Substitutions in a minibinder against mitochondrial zinc maintenance protein 1

The target was mitochondrial zinc maintenance protein 1 from Cyberlindnera jadinii.

Target sequence: MSRPVLTVYELLQLSTKEQNRRLLVRLYRLSHQLPKRKYQDVYGRLIRQRCLIPYERRLELVLNKQSTELNKEQQLQRRLNTLAFLEDALLRRDGSKHRIVMNLLEHELSKRVYILRHVKASPALENSMDHLHYWEPGNPLYNHDLLASTRLFDQCLMMANESAQMEL

Starting binder sequence: MSDKKKYIRFVQKMNLIFFEKLMDVLLQLIKVVKDDKLKDKLKKLINKTWKEVDKRYKKRHEEIKKLLKK

Structure prediction before any mutation:
Amino acid sequence: MSRPVLTVYELLQLSTKEQNRRLLVRLYRLSHQLPKRKYQDVYGRLIRQRCLIPYERRLELVLNKQSTELNKEQQLQRRLNTLAFLEDALLRRDGSKHRIVMNLLEHELSKRVYILRHVKASPALENSMDHLHYWEPGNPLYNHDLLASTRLFDQCLMMANESAQMEL
Amino acid sequence: MSDKKKYIRFVQKMNLIFFEKLMDVLLQLIKVVKDDKLKDKLKKLINKTWKEVDKRYKKRHEEIKKLLKK
């Protein structure tokens, strides 16, 4: 039995707190569809990062762009587009969407494993990655060789998000 | 092999893995997107990405050649 589809109309009837709760519950439950603990862990880290860093701030950091002011309905629609994409990928197992999600997870996993391995893992470094501090020009990791190609990936992802009206 | 050579080879290996993942993401996005304008933007992004990765790969290749000559 598939879950009922959340709509912008339904969410707009709720407080901001309840909107976020409904979206987060659905997002976190999708982790159970991932095949290995390592993917589930990195998926959870990505959800935390997206909660800690609003999409608009991520857009500024990654693309050096000011976001267009969106009304509440437009903001919610982007989040619902993202949830629907993830549900298609992980629950309905759409082949192309599933490959995209797994590549995104593998990218983040590789970024964290290899950077942490070479910069000595610590809670402070993991916190820096969760807050995207390494995208700030003054950060010691800003020009790190390992991040150079991961930055291109992240920049392309943000361009795709802007084109498809998602927040992946 | 020196630790510097090991590090540079590791960086090059990771760059190829990241590039393969990125290209697959972009190609799969083209398949799932219905909007022709978005498809065109993604195709342009793929071309730009390919050029940038080629530039970076050539740079890394020269660094490795230099180290391997001893």

All structures and binding outcomes described here were computed predictions, not measurements.

Step 1. Predicted binding under L42M was impaired relative to the starting design. In the binder's second helix, L42 had only grazed target A160, whereas methionine packed against it. However, binder V11 lost its contact with target L146, and binder L22 with target L152, which may have outweighed the local gain. Leucine was retained.

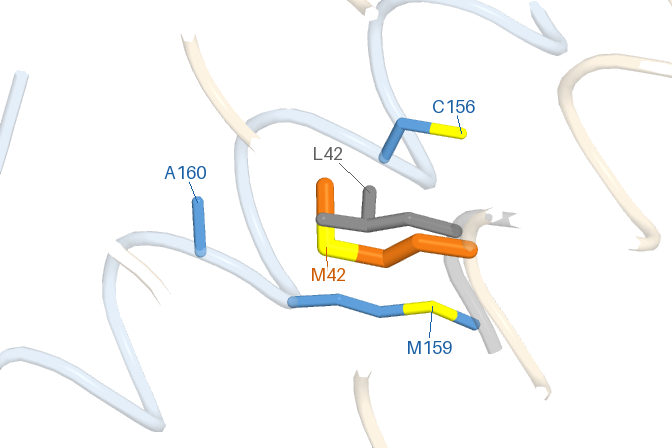
L42M beside target C156, M159 and A160, with the old side chain in gray, the new one in orange and target residues in blue. Throughout, dashed lines are the polar contacts of just the one model drawn; the text goes by what most predictions agree on, which may be fewer bonds.

Step 2. The prediction for K31T was a probable loss in affinity. K31, in the binder's first helix, had made only glancing contact with target S96, yet the variant could not be placed on the target with confidence. So marginal a contact did not explain the result, although threonine is generally less suited to a helix than lysine. The substitution was dropped.

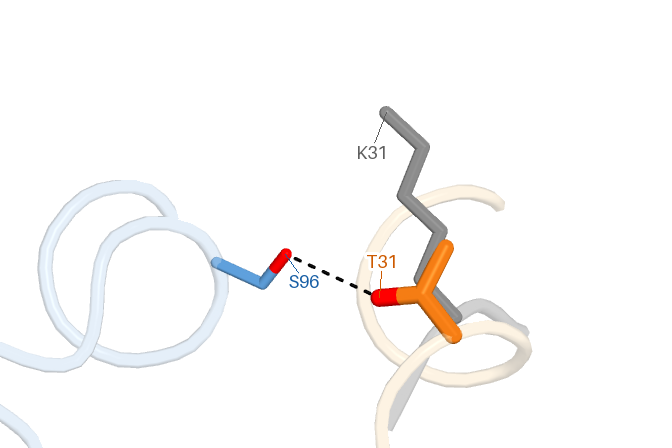
K31T near target S96.

Step 3. As a result of D24N, predicted affinity decreased. In the first helix, D24 had formed a salt bridge with target R99 and a hydrogen bond with target N103. With asparagine, which is similar in size but uncharged, no reliable binding arrangement emerged. This suggested that the charge pairing helped to position the helix, and aspartate was kept.

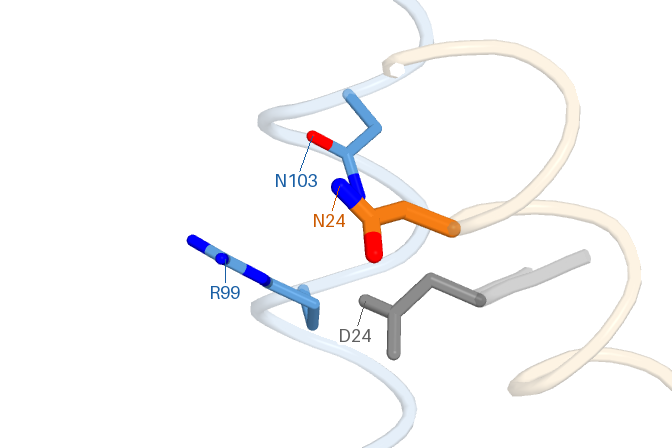
D24N with target R99 and N103.

Step 4. The binder with L38D was predicted to bind more strongly than the starting design. L38, in the second helix, had rested on target S163 and A164; aspartate packed on S163 and formed a hydrogen bond with it. In the first helix, binder M14, L22 and L26 gained contacts with target S110, H107 and F153, respectively, while other contacts lapsed, including the hydrogen bond from binder N15 to target S149. A less bulky residue at position 38 may have let the binder settle more favorably. This variant became the best design so far.

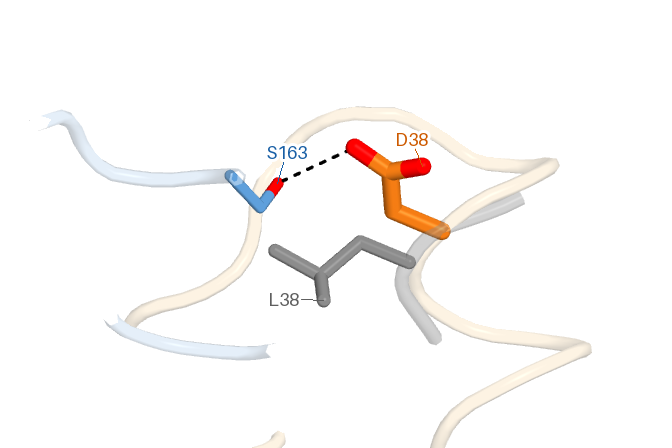
L38D beside target S163.

Step 5. Modelled binding under L22I was weaker than for the best design so far. Both side chains packed from the first helix onto target H107 and F153, and the only contact lost was a distant one, between binder R56 and target S149. Branching closer to the backbone may have altered the fit, but the contacts gave no clear explanation. Leucine stayed.

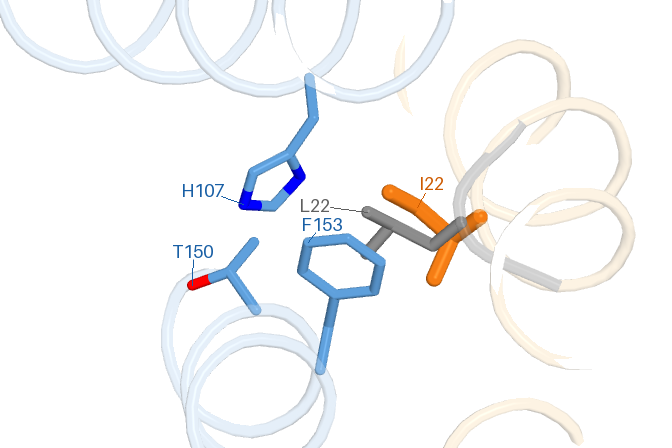
L22I with target H107, T150 and F153.

Step 6. For Y7L, the computed outcome was a probable loss in affinity. Near the start of the first helix, Y7 had packed against target H118, while leucine made no consistent contact with the target. The shorter, non-aromatic side chain apparently could not replace the tyrosine ring, and it was not adopted.

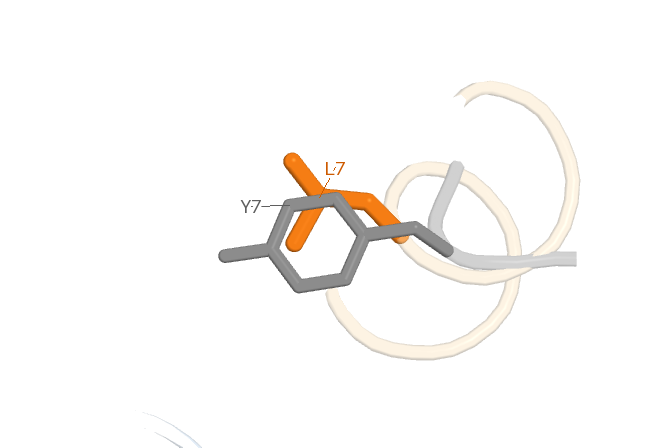
L26-independent close-up of Y7L, with no target residue near enough to be drawn.

Step 7. With L26W, predicted affinity fell sharply. L26, in the first helix, had packed on target F153 and C156, but tryptophan retained only C156. Binder L22 moved from target H107 to C156, and binder L29 and V32 lost their contacts with target L157 and F85. The large indole ring was probably too bulky for this hydrophobic site and disturbed its neighbors. Leucine was retained.

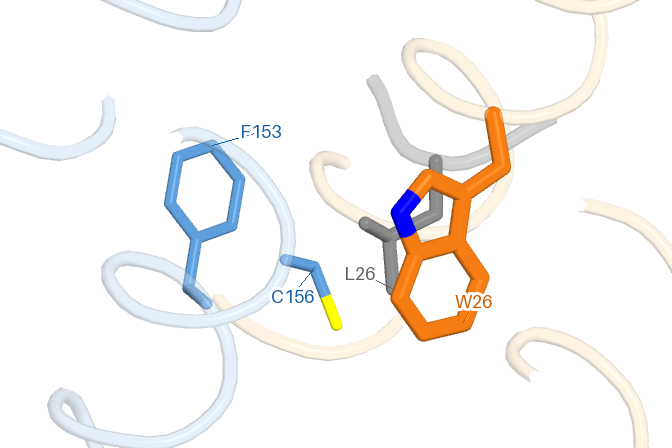
L26W against target F153 and C156.

Step 8. The binder with D38A was predicted to bind about as well as the best design so far. Alanine gave up the hydrogen bond to target S163 and only brushed S163 and A164. The binder shifted, exchanging several contacts along its first helix. The hydrogen bond therefore appeared dispensable, and the gain in step 4 may have owed more to removing leucine's bulk. Aspartate remained in place.

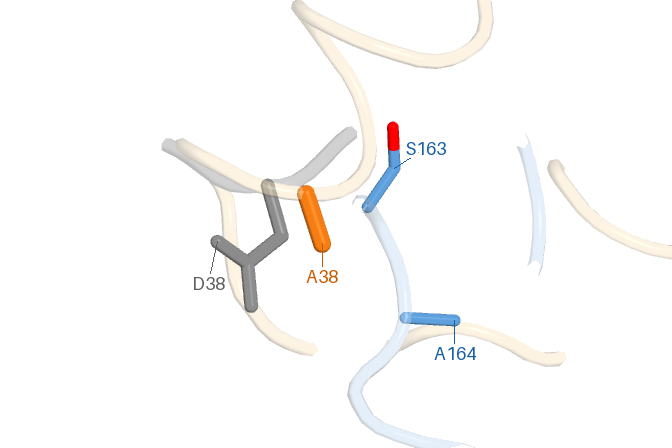
D38A near target S163 and A164.

Step 9. Predicted binding under V33G was severely impaired. V33, in the loop between the binder's helices, had packed on target A160 and S163, and the glycine variant yielded no dependable model of the complex. Glycine has no side chain for packing and makes the backbone more flexible, and either effect could have contributed. The substitution was discarded.

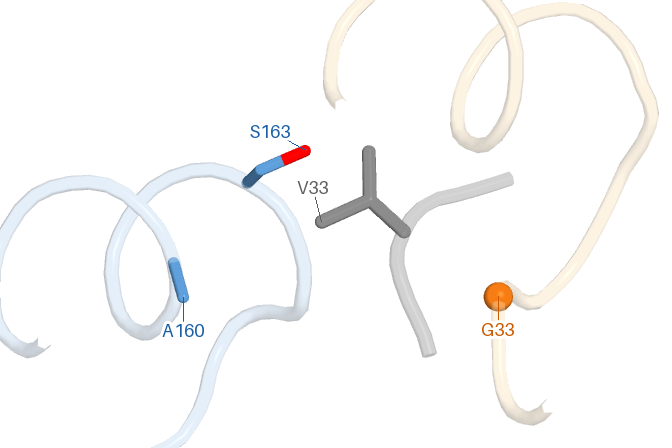
V33G with target A160 and S163.

Step 10. The prediction for V25N was a likely drop in affinity. From the first helix, V25 had contacted target I100, N103, L104 and F153. Asparagine kept N103 and F153 but lost the aliphatic I100 and L104, and binder M14, K48 and R56 also lost contacts. A polar amide seemed poorly matched to this largely nonpolar patch, so valine remained.

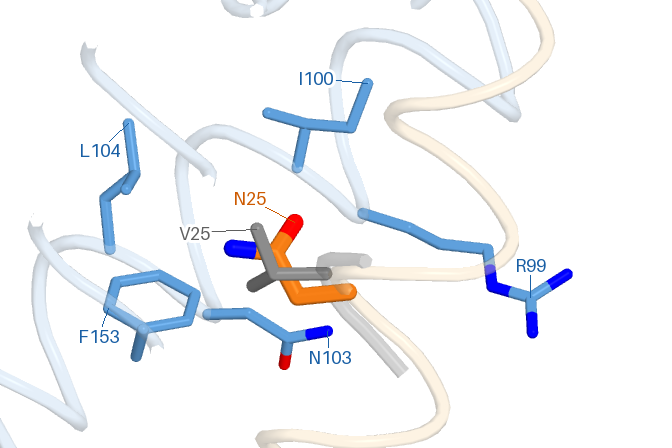
V25N among target R99, I100, N103, L104 and F153.

Step 11. As a result of E52K, computed affinity decreased. Glutamate and lysine both packed from the second helix onto target L152. Binder K48 lost its contact with L152, while binder Y7, F10 and R60 gained contacts with target L146. These changes did not readily explain the outcome, although reversing the charge near binder K48 and R56 may have introduced repulsion. Glutamate was kept.

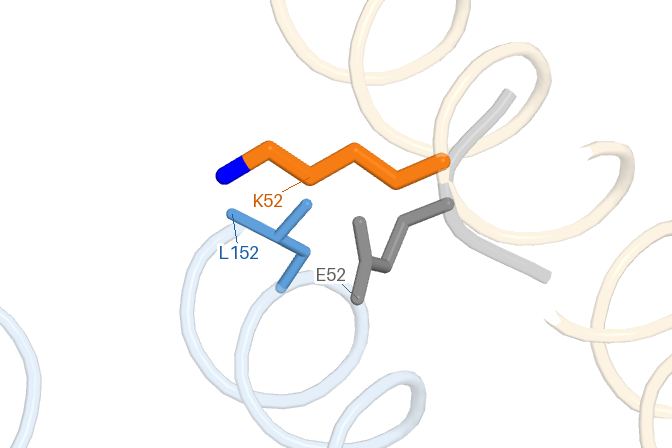
E52K beside target L152.

Step 12. The binder with D24E was predicted to bind far more weakly than the best design so far. Glutamate preserved the hydrogen bond to target N103 but not the salt bridge to target R99. Binder V25 and L29 also came away from target I100, and binder K21 from N103. Together with step 3, this suggested that the site needed both the charge and the short reach of aspartate, which was retained.

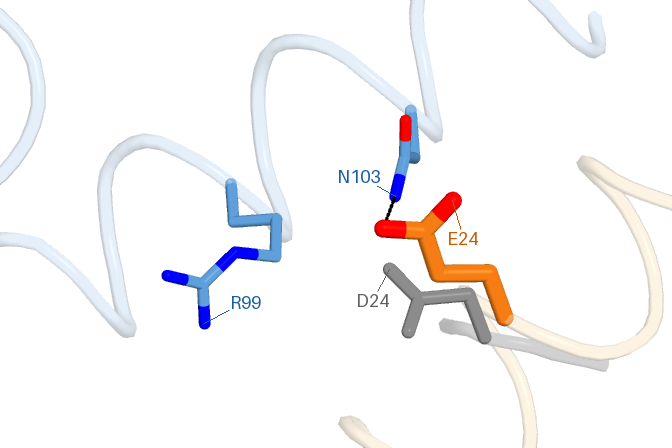
D24E with target R99 and N103.

Step 13. Predicted binding under E52D was preserved. Aspartate packed on target L152 as glutamate had, and binder M14 gained a contact with target L146. In light of step 11, charge seemed to matter more than length at this position. The best design so far was unchanged.

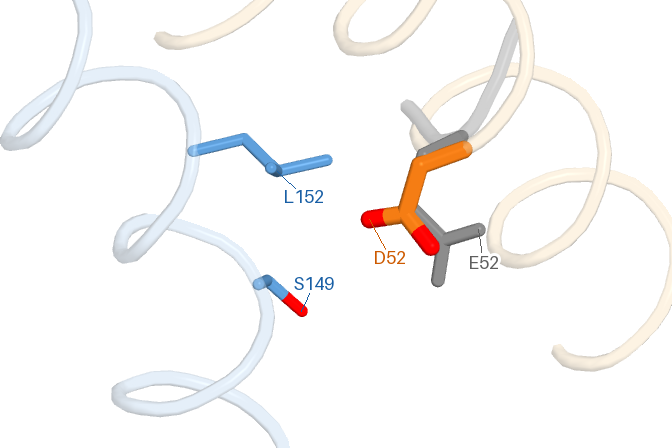
E52D near target S149 and L152.

Step 14. For V25D, the computed outcome was a large loss in affinity. Aspartate formed hydrogen bonds with target N103 and H107 but, like asparagine, lost the packing on target I100 and L104. Binder M14, K21 and L22 lost contacts as well. The new hydrogen bonds probably could not repay the cost of placing a charge against a nonpolar surface. Valine was again retained.

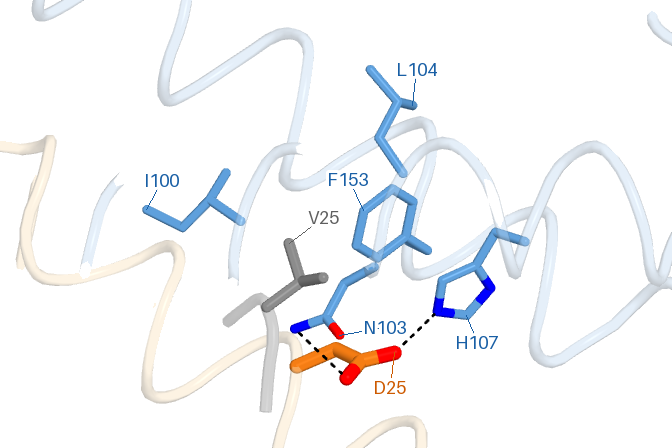
V25D among target I100, N103, L104, H107 and F153.

Step 15. As a result of F10D, predicted affinity increased. In the best design so far, F10 of the first helix had packed on target V113. Aspartate instead formed a salt bridge with target R117 and both packed against and hydrogen-bonded to target H118. Binder K13 gained a salt bridge with target E106, and binder M14 a contact with target L146, although binder R9 came close to the like-charged R117. A carboxylate apparently suited this basic patch better than a phenyl ring, and F10D was carried forward alongside L38D.

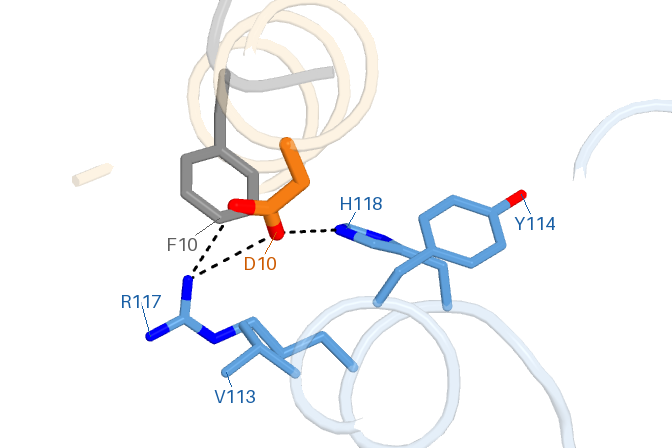
F10D with target V113, Y114, R117 and H118.

Step 16. The binder with Q28D was predicted to bind more strongly than the best design so far. Q28, in the first helix, had hydrogen-bonded to target S96 and packed on target I100. Aspartate packed on both and replaced the hydrogen bond with a salt bridge to target R99. Farther along the interface, binder Y7 gained a hydrogen bond to target H144 and packing on H144 and L146, while the new K13 and M14 contacts from step 15 lapsed. Pairing with the arginine plausibly drove the gain, and Q28D was carried forward.

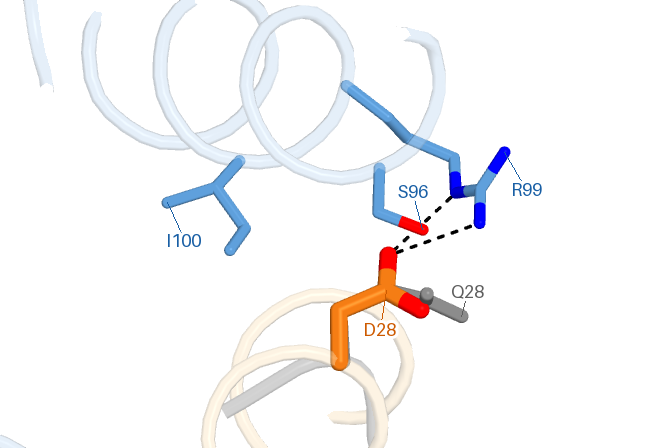
Q28D with target S96, R99 and I100.

Step 17. Modelled binding under Y7F was greatly impaired. Y7 had packed on target H118, H144, D145 and L146, with hydrogen bonds to H144 and the backbone of D145. Phenylalanine, which lacks the hydroxyl, kept only the H118 contact. The binder shifted, and its D10 lost the salt bridge to target R117 and the hydrogen bond to H118. The hydroxyl thus appeared to help anchor this end of the helix, and tyrosine was kept.

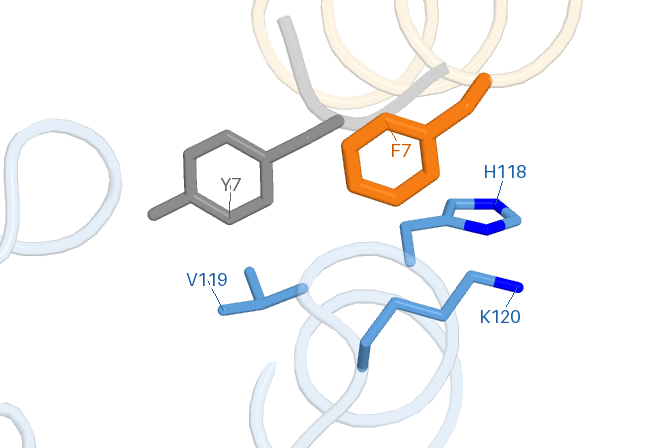
Y7F near target H118, V119 and K120.

Step 18. The prediction for L29F was a steep loss in affinity. L29, late in the first helix, had packed on target I100 and A160; phenylalanine kept these contacts and also reached target M166 and L168. At the other end of the helix, however, binder Y7 lost its hold on target H144, and binder D10 its packing on target Y114. The larger ring may have levered the helix out of position. Leucine stayed.

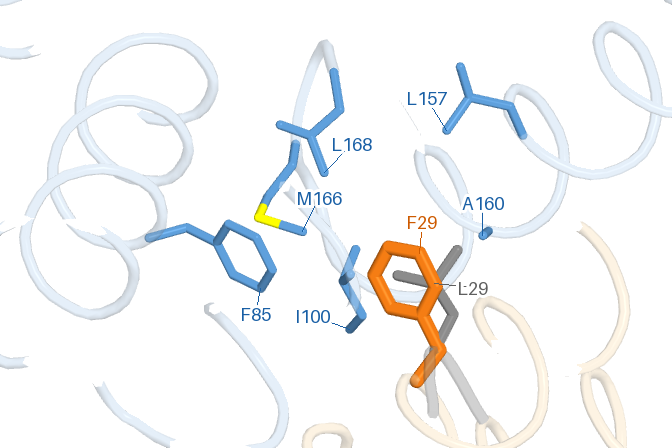
L29F among target F85, I100, L157, A160, M166 and L168.

Step 19. With N15F, predicted affinity decreased greatly. N15, in the first helix, had only just reached target S149, and phenylalanine found no stable partner on the target. Although binder L29, K48 and R56 gained contacts, binder Y7 lost its packing on target H144 and L146 and its hydrogen bond to H144. The added bulk may have disrupted that anchor indirectly, and the substitution was not adopted.

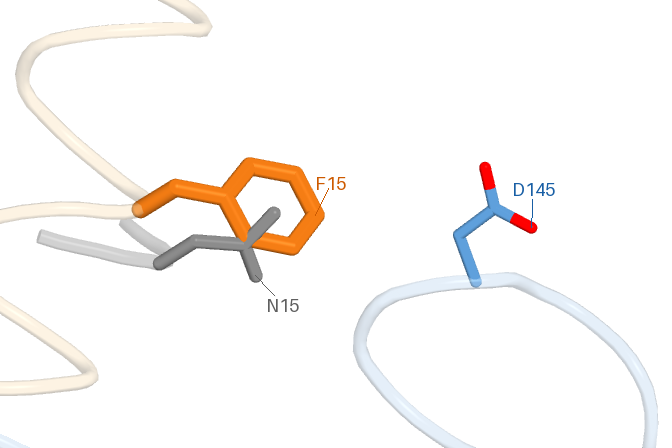
N15F near target D145.

The best design overall was that of step 16, carrying F10D+Q28D+L38D. It was predicted to bind far better than the starting design, and its interface was modelled with confidence.

Final binder sequence: MSDKKKYIRDVQKMNLIFFEKLMDVLLDLIKVVKDDKDKDKLKKLINKTWKEVDKRYKKRHEEIKKLLKK

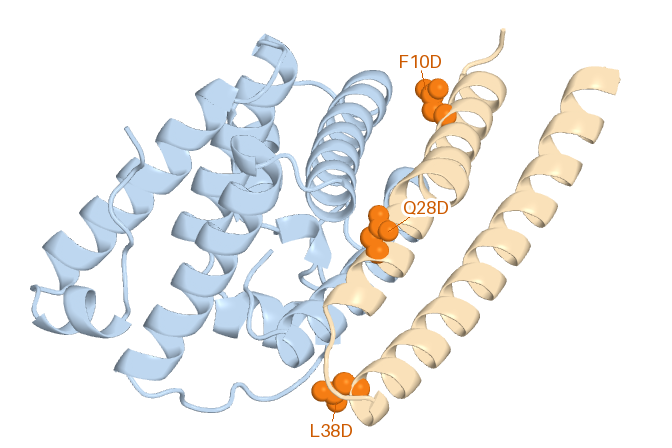
The whole final complex, with the target in pale blue, the binder in pale orange and the side chains that differ from the start as orange spheres.

Overall, the predictions favored a hydrophobic center of moderately sized side chains. Binder L22, V25, L26 and L29 covered target I100, H107, F153, C156 and A160, with V33 in the loop against target S163. In the second helix, L42, L45, I46 and T49 lay along target L152 to A160. Polar residues at binder position 25, large aromatic rings at 26 or 29 and glycine at 33 were disfavored, as were the conservative substitutions L22I and L42M.

Around this center, the predictions favored short acidic side chains facing the target's arginines: binder D10 for R117 and D28 for R99. Aspartate was also preferred at binder position 24 when tested, although it made no steady contact in the final model. Tyrosine was favored at position 7, where its hydroxyl appeared to secure target H144 and D145, and binder R56 and R60, which were not varied, formed salt bridges with D145. Position 38 did better with aspartate or alanine than with leucine, and position 52 with either acid than with lysine. The predictions also argued against phenylalanine at position 15 and threonine at 31, even though the original residues there scarcely contacted the target.